# Side-chain changes in a minibinder against a DUF6504 domain-containing protein

The site on this DUF6504 domain-containing protein from a Bacillota bacterium poses a mixed chemical problem. Its β-strands expose aliphatic and aromatic side chains beside acidic and basic ones, so a binder must cover greasy surface while accommodating nearby charges. All structures and binding outcomes here are computational estimates, and none has been measured.

Target sequence: MTHRVNAPIRVICRGKQPVAFSWGGRLYTIVQVIDSWKEMGEWWEKAPEITVYQVMTDDQGLYELHYQAVGRWILYKIYD

Starting binder, 65 residues: SRALRYLYLDRFKRYLRSQGVDVSKLSDREIARLFVYQMENGGSFVGLNSEYARQAYRLFKKELQ

The predicted pose of the binder on its target:
């Protein structure tokens, strides 16, 4: 099951690597980045490049986070 | 876990789109078959060699029997 959330979140990084995020009043510790890649927006939409992170948290949750630029992060999906 | 299965279905759909495949005409079962084929036949995309990808592969194989 997946849930699209598409909500802004705060992410704590070590360098460029996300290591935790807060959402819904909870702190989620990232224990593994399962995969990461860049996606480009469509040229006719003028969408910015994003970096996608699929991550596992210490409670074994699975999430997709998007880094958009200038410290802006989105919790895009929850996998459950 | 089932959550890992959903993550890899989503990830593989994105890979297929990047290769020009119209995934809107494919069911999740067909996507899972292509993933299994890729894993068994030495294909690569980012993430295929992780323990999590191997777990997803085992789940898909079981589901597809």
């Amino acid at each position: 099951m997946t849930h699209r959330v598409n909500a802004p979140i705060r992410v704590i990084c070590r360098g460029k690597q996300p290591v935790a995020f807060s959402w819904g009043g909870r702190l989620y510790t990232i224990v593994q980045v399962i995969d990461s890649w860049k996606e480009m927006g469509e040229w006719w939409e003028k969408a910015p490049e994003i970096t996608v992170y699929q991550v596992m948290t210490d409670d074994q949750g699975l999430y997709e986070l998007h880094y958009q630029a200038v410290g802006r992060w989105i919790l895009y999906k929850i996998y459950d | 876990s089932r959550a890992l299965r959903y993550l890899y279905l989503d990830r593989f759909k994105r890979y297929l789109r990047s290769q020009g495949v119209d995934v809107s005409k494919l069911s999740d079962r067909e996507i899972a078959r292509l993933f299994v084929y890729q894993m068994e036949n030495g294909g690569s995309f980012v993430g295929l060699n992780s323990e999590y990808a191997r777990q997803a592969y085992r789940l898909f194989k079981k589901e597809l029997q």

Binder helix 1 supplies most of the starting contacts, and Tyr52 in helix 3 lies against target Gln32, Ile34 and Met56. Each variant changes the binder and is compared with the incumbent, the best design so far.

## 1. Arg14Tyr

This helix 1 change is expected to enhance affinity, and the variant becomes the incumbent. Arg14 lay against target Trp37 and paired with Glu64, but also sat near the positive Lys77. Tyr14 keeps the Trp37 contact, extends over Glu39 and Glu64, and hydrogen-bonds to Glu64. A neutral ring probably helps by covering more surface without repelling Lys77.

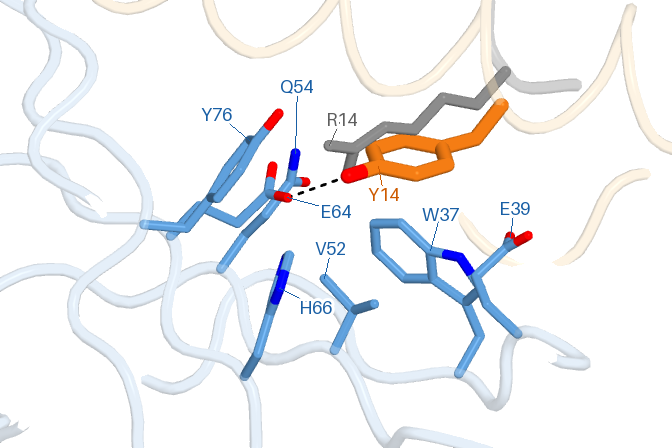
Arg14Tyr near target Trp37, Glu39 and Glu64, with the old side chain gray, the new one orange and target residues blue. Throughout, dashed lines are the polar contacts of just the one model drawn; the discussion ignores those that don't recur across predictions.

## 2. Ala3Ile

Ala3Ile is expected to reduce affinity sharply. Ala3, near the start of helix 1, rests against target Tyr79 and Asp80, whereas the variant has no reliably modelled binding position. The space probably suits a methyl group but not a larger, branched side chain.

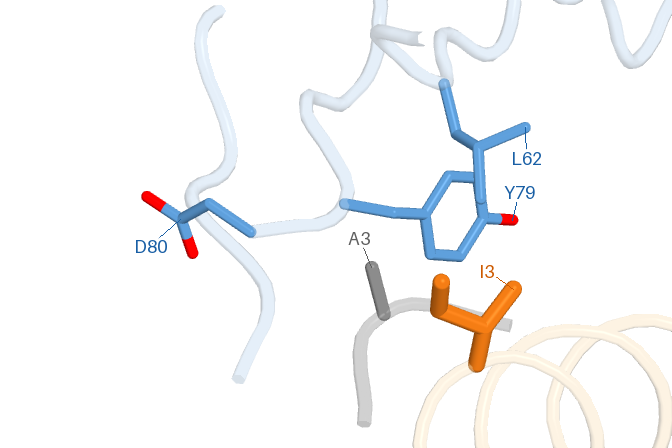
Ala3Ile beside target Leu62, Tyr79 and Asp80.

## 3. Ala3Val + Tyr14Phe

A large drop in affinity is expected, and the binder's placement becomes uncertain. Valine again brings branching next to target Tyr79, while phenylalanine lacks the hydroxyl for bonding to target Glu64. Either could be responsible.

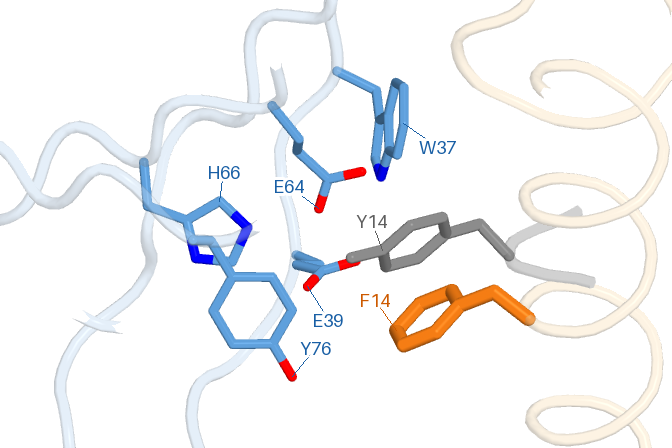
Tyr14Phe near target Trp37, Glu39 and Glu64.

## 4. Arg2Leu + Tyr6Lys + Tyr14Leu

These changes are expected to reduce affinity greatly, with no dependable complex to inspect. Arg2 only grazed target Met1, but the replaced rings were more engaged: Tyr6 with target Met1, Thr2 and Tyr79, and Tyr14 with target Trp37, Glu39 and Glu64. Their individual contributions cannot be separated.

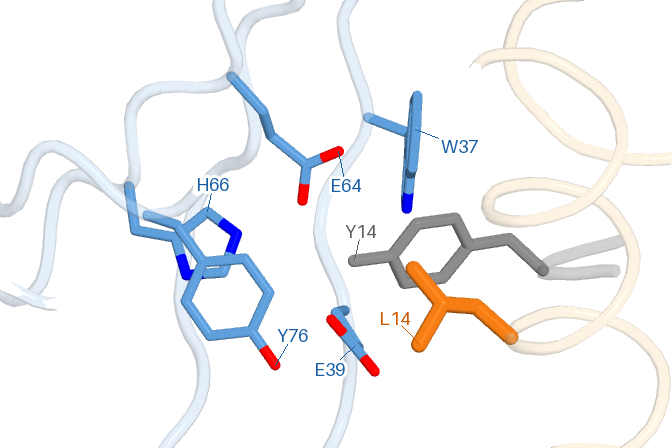
Tyr14Leu near target Trp37, Glu39 and Glu64.

## 5. Tyr14Lys

Lysine here is expected to reduce affinity steeply and leaves the binding mode unresolved. It could in principle pair with target Glu64, but it restores positive charge near Lys77. It also lacks the flat group that both tyrosine and arginine can lay against target Trp37, which may explain the loss.

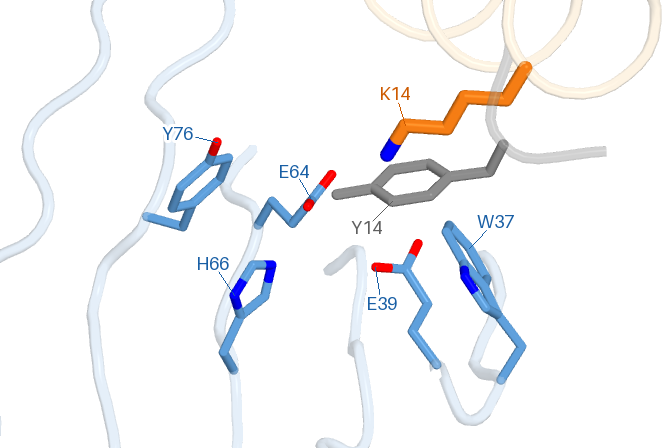
Tyr14Lys near target Trp37, Glu39 and Glu64.

## 6. Ala3Ile + Arg11Ala

Expected affinity falls far below the incumbent's, and no trustworthy arrangement emerges. Alanine cannot reproduce Arg11's salt bridge to target Asp35 or its contacts with Trp37 and Gln54. However, Ala3Ile alone gives a large predicted loss, so this says little about position 11.

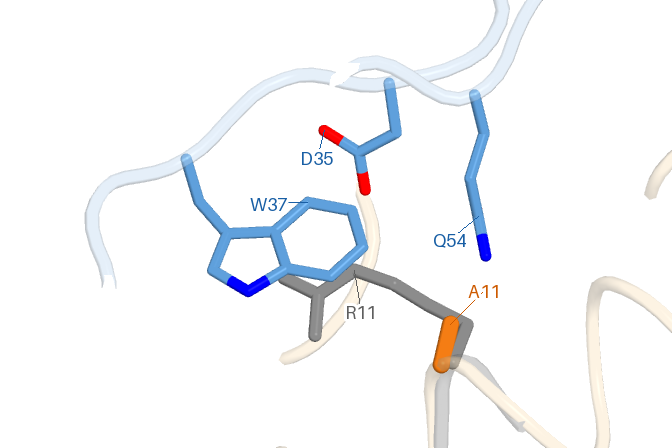
Arg11Ala near target Asp35, Trp37 and Gln54, with the variant superimposed on the earlier design's pose.

## 7. Tyr6His + Leu7Met

This pair is expected to enhance affinity and is carried forward. His6 exchanges tyrosine's packing for a hydrogen bond to the backbone of target Met1. Met7 retains leucine's contacts with target Ile34, Gln54, Leu62 and Tyr79, and adds a backbone hydrogen bond with Gln54. Binder Tyr52 meanwhile leaves target Gln32 and Met56. Flexible methionine may let the helix settle more closely, although neither change is isolated.

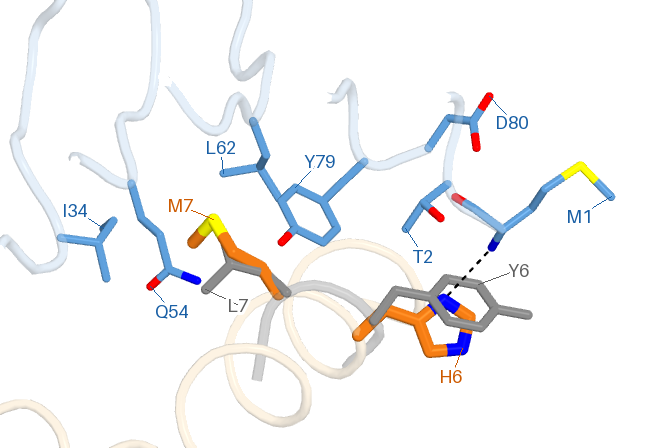
Tyr6His and Leu7Met among target Met1, Ile34, Gln54, Leu62 and Tyr79.

## 8. Leu4Val + Met7Leu + Tyr8Asn

The combination is expected to reduce affinity markedly, and its docking is unreliable. It shortens the side chain touching target Leu62, reverses the methionine change and removes the ring lying on target Ile34. Weaker coverage of this hydrophobic patch is a plausible cause.

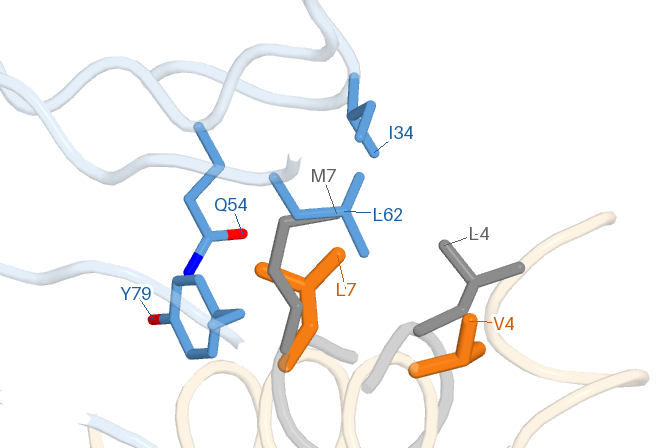
Leu4Val and Met7Leu near target Ile34, Gln54, Leu62 and Tyr79.

## 9. His6Arg + Asn49Met + Tyr52Asp

A severe loss of affinity is expected, with no well-defined complex. His6 had bonded to the backbone of target Met1, while loop residue Asn49 and Tyr52 only brushed target Asp35. Aspartate at 52 might repel that carboxylate, but the other changes could equally matter.

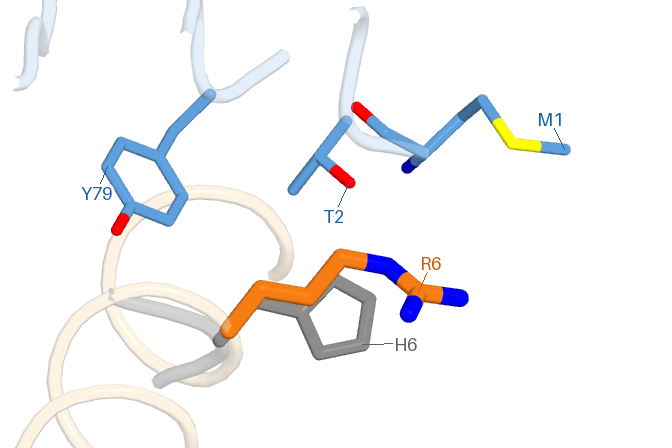
His6Arg near target Met1, Thr2 and Tyr79.

## 10. Tyr52Phe

Removing this hydroxyl is expected to reduce affinity substantially. Phe52 lies against target Ile34 instead of skimming Asp35, and His6 gains a bond to the backbone of target Asp80, but binder Tyr8 loses its Ile34 contact. One ring may displace the other, though the contacts do not readily explain so large a loss.

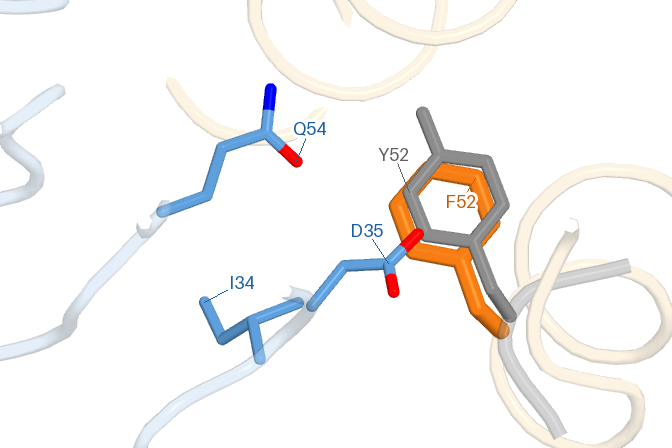
Tyr52Phe near target Ile34, Asp35 and Gln54.

## 11. Arg2Glu + Met7Leu + Asn49His

Together these are expected to reduce affinity. Glu2 makes glancing contact with target Met1, His49 loses asparagine's marginal contact with target Asp35, and Tyr52 regains target Gln32. Leu7 touches the same residues as methionine but lacks the backbone hydrogen bond with target Gln54, which may contribute.

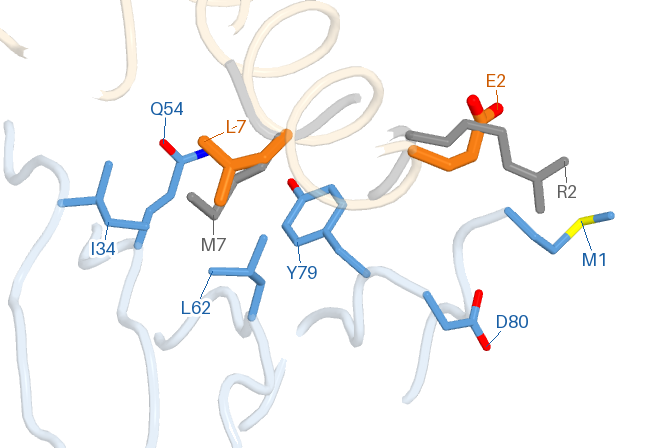
Arg2Glu and Met7Leu near target Met1, Ile34, Gln54, Leu62 and Tyr79.

## 12. Val46Leu

This loop change is expected to reduce affinity, although neither side chain holds a contact with the target. Binder Tyr8 separates from target Ile34, and Tyr52 gains a hydrogen bond to target Gln32. The effect is presumably indirect, through the binder's own packing.

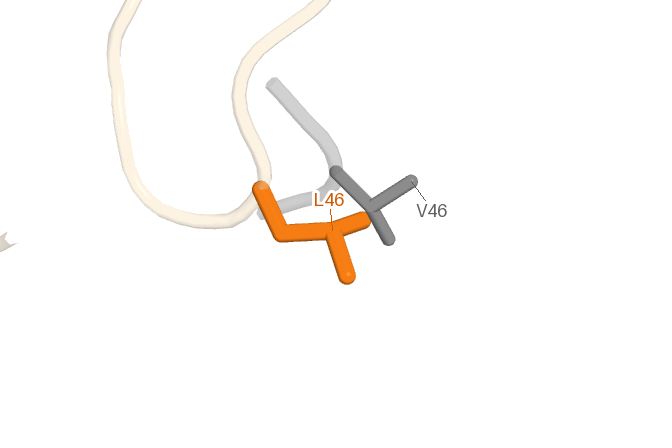
Val46Leu, with no target residue close enough to be drawn.

## 13. Arg2Met + Ala3Tyr + Arg11Pro

Affinity is expected to fall sharply, and the binder cannot be placed with confidence. Arg2 had no stable contact to lose. Tyrosine probably crowds target Tyr79 and Asp80, while proline removes the salt bridge to target Asp35 and may distort helix 1.

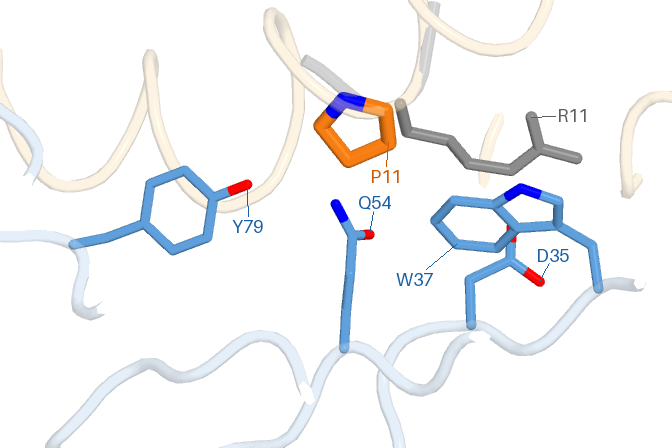
Arg11Pro near target Asp35, Trp37 and Gln54, with the variant overlaid on the earlier design's pose.

## 14. Arg11Leu + Tyr14Phe

These changes are expected to reduce affinity heavily, yielding no credible binding geometry. Both side chains could still offer nonpolar surface to target Trp37, but neither can supply the former polar bonds to Asp35 and Glu64. Hydrophobic contact alone seems insufficient beside these acids.

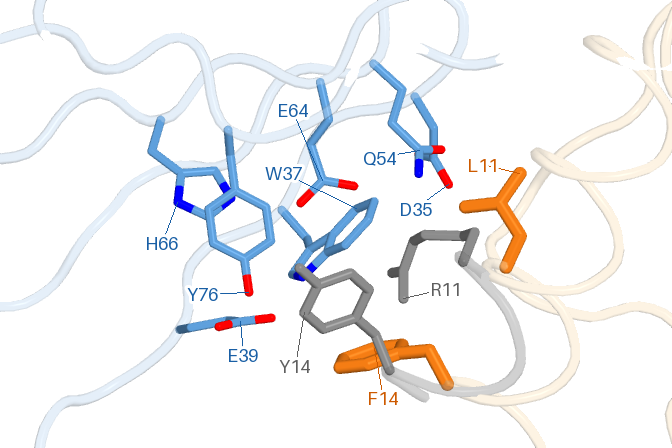
Arg11Leu and Tyr14Phe near target Asp35, Trp37, Glu39 and Glu64.

## 15. Arg2Leu + His6Asn + Arg11Lys

The expected reduction in affinity is large, and the interface is undetermined. Asparagine is polar but may not reach the backbone of target Met1 as histidine does. Lysine keeps the charge for target Asp35 but lacks arginine's flat group beside Trp37. No single change can be blamed.

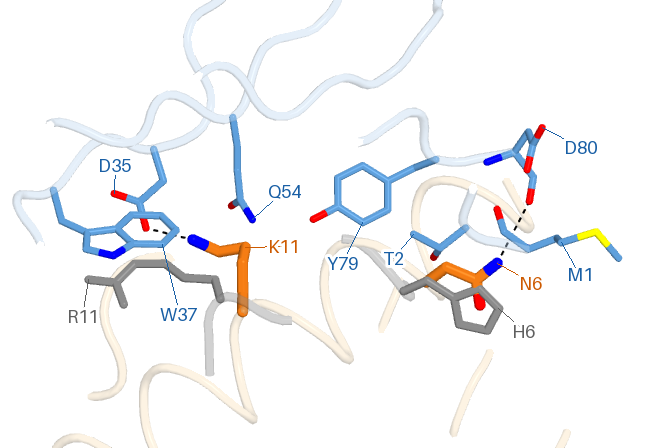
His6Asn and Arg11Lys near target Met1, Asp35, Trp37 and Asp80.

## 16. Arg2Ala + Met7Leu + Tyr14Arg

This variant is expected to reduce affinity greatly. Arg14 forms salt bridges with target Glu39 and Glu64 but again approaches Lys77. Leu7 loses the Gln54 hydrogen bond, and both it and Tyr8 lose target Ile34. Ala2 just reaches target Asp80, and Tyr52 returns to target Gln32 and Met56. The added contacts apparently do not offset these losses.

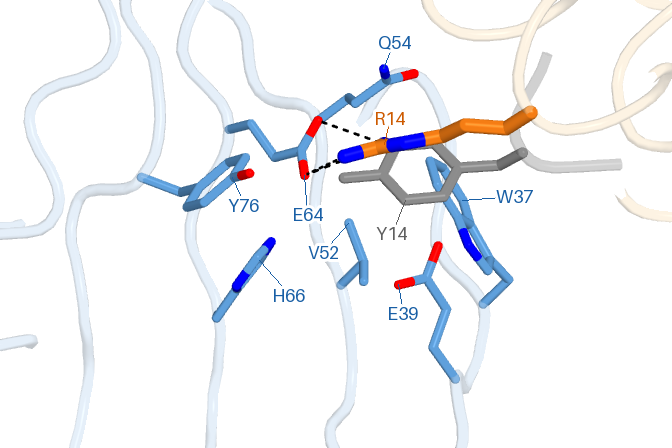
Tyr14Arg near target Trp37, Glu39 and Glu64.

## 17. Tyr8Phe + Gln19Lys + Tyr52Asn

These changes are expected to enhance affinity, giving a new incumbent. Phe8 preserves the contact with target Ile34, and position 19 in helix 1 remains clear of the target. Asn52 replaces tyrosine's faint contact with target Asp35 by a hydrogen bond to the Ile34 backbone, and His6 bonds to the backbone of target Asp80. A small amide may suit this exposed strand backbone, but the gain belongs to the combination.

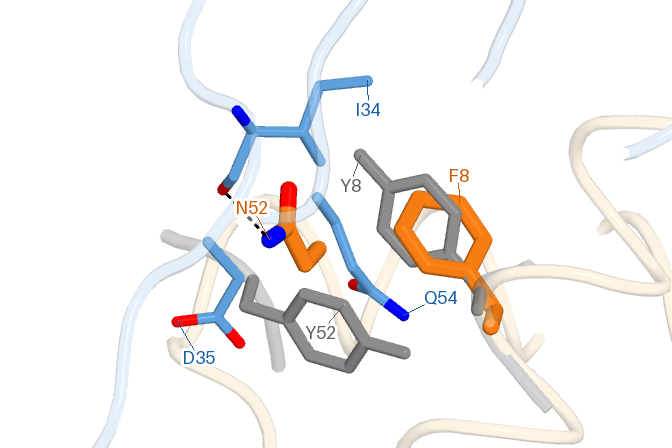
Tyr8Phe and Tyr52Asn near target Ile34, Asp35 and Gln54.

## 18. Leu4Val

On its own, Leu4Val is expected to reduce affinity. Both side chains touch target Leu62, so no lost contact explains the result. Valine's shorter reach or lower helix propensity may be responsible.

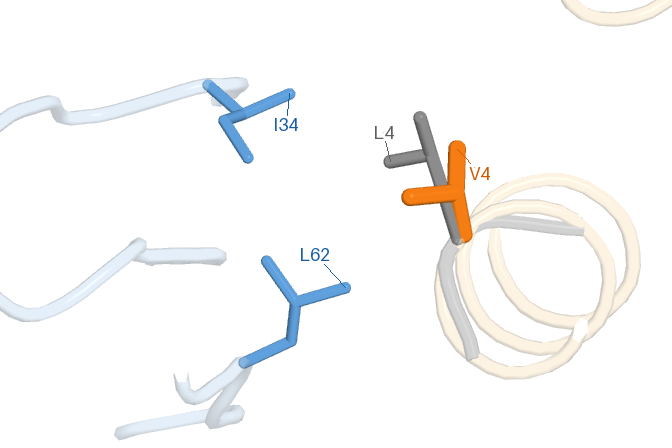
Leu4Val beside target Ile34 and Leu62.

## 19. Phe8Tyr + Val46Leu + Asn52Phe

A large decline in affinity is expected. Tyr8 no longer holds target Ile34, and Phe52 trades the backbone hydrogen bond for light contact with target Ile34 and Gln54. Leu46 stays off the target, while His6 gains contact with target Thr2. The result agrees with the earlier predicted losses for Leu46 and Phe52 separately.

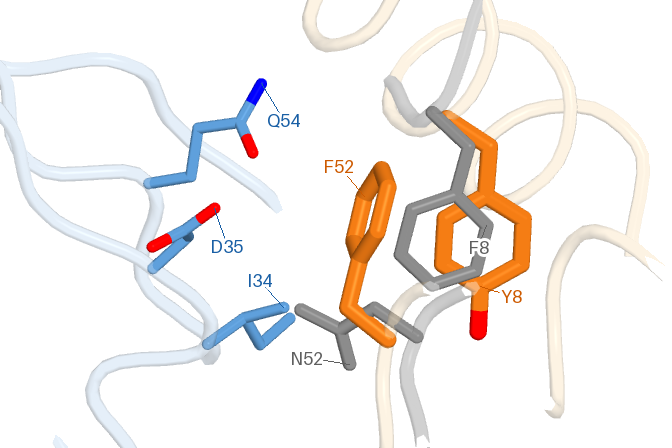
Phe8Tyr and Asn52Phe near target Ile34, Asp35 and Gln54.

## The final design and what the target favors

Variant 17 is the best overall, carrying Tyr6His + Leu7Met + Tyr8Phe + Arg14Tyr + Gln19Lys + Tyr52Asn. Its interface is confidently modelled, and its expected affinity is far above the starting binder's.

Final binder: SRALRHMFLDRFKYYLRSKGVDVSKLSDREIARLFVYQMENGGSFVGLNSENARQAYRLFKKELQ

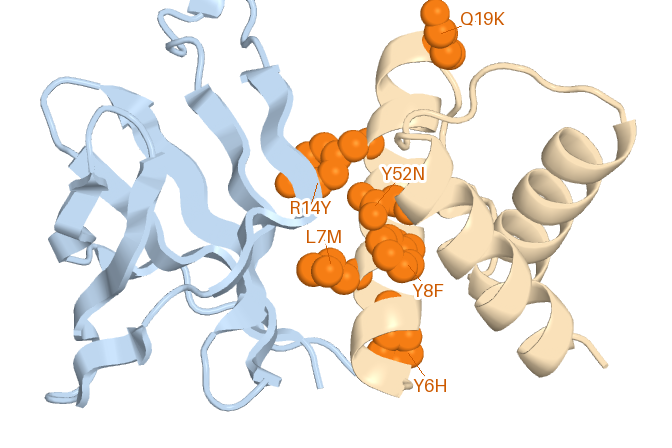
The final complex, with the target pale blue, the binder pale orange and side chains that differ from the start as orange spheres.

The predictions favor an interface carried by helix 1, with a small Ala3 against target Tyr79 and Asp80, and hydrophobic Leu4, Met7 and Phe8 covering target Leu62, Tyr79 and Ile34. Position 14 suits a neutral ring that touches target Trp37 and hydrogen-bonds to Glu64, as tyrosine does.

Polar groups complete the modelled interface. His6 and Asn52 bond to the target backbone, and Arg11 pairs with target Asp35. Asp10, never varied, pairs with target Lys77 and bonds to Tyr79 despite lying near Glu64. Support for positions 6, 7, 8 and 11, and for Asn52, comes only from combined changes.

The predictions argue against bulk at position 3, valine at 4, positive charge at 14, leucine at 46 and phenylalanine at 52. They also disfavor combinations that replace Arg11 or leave target Ile34 without the ring at position 8.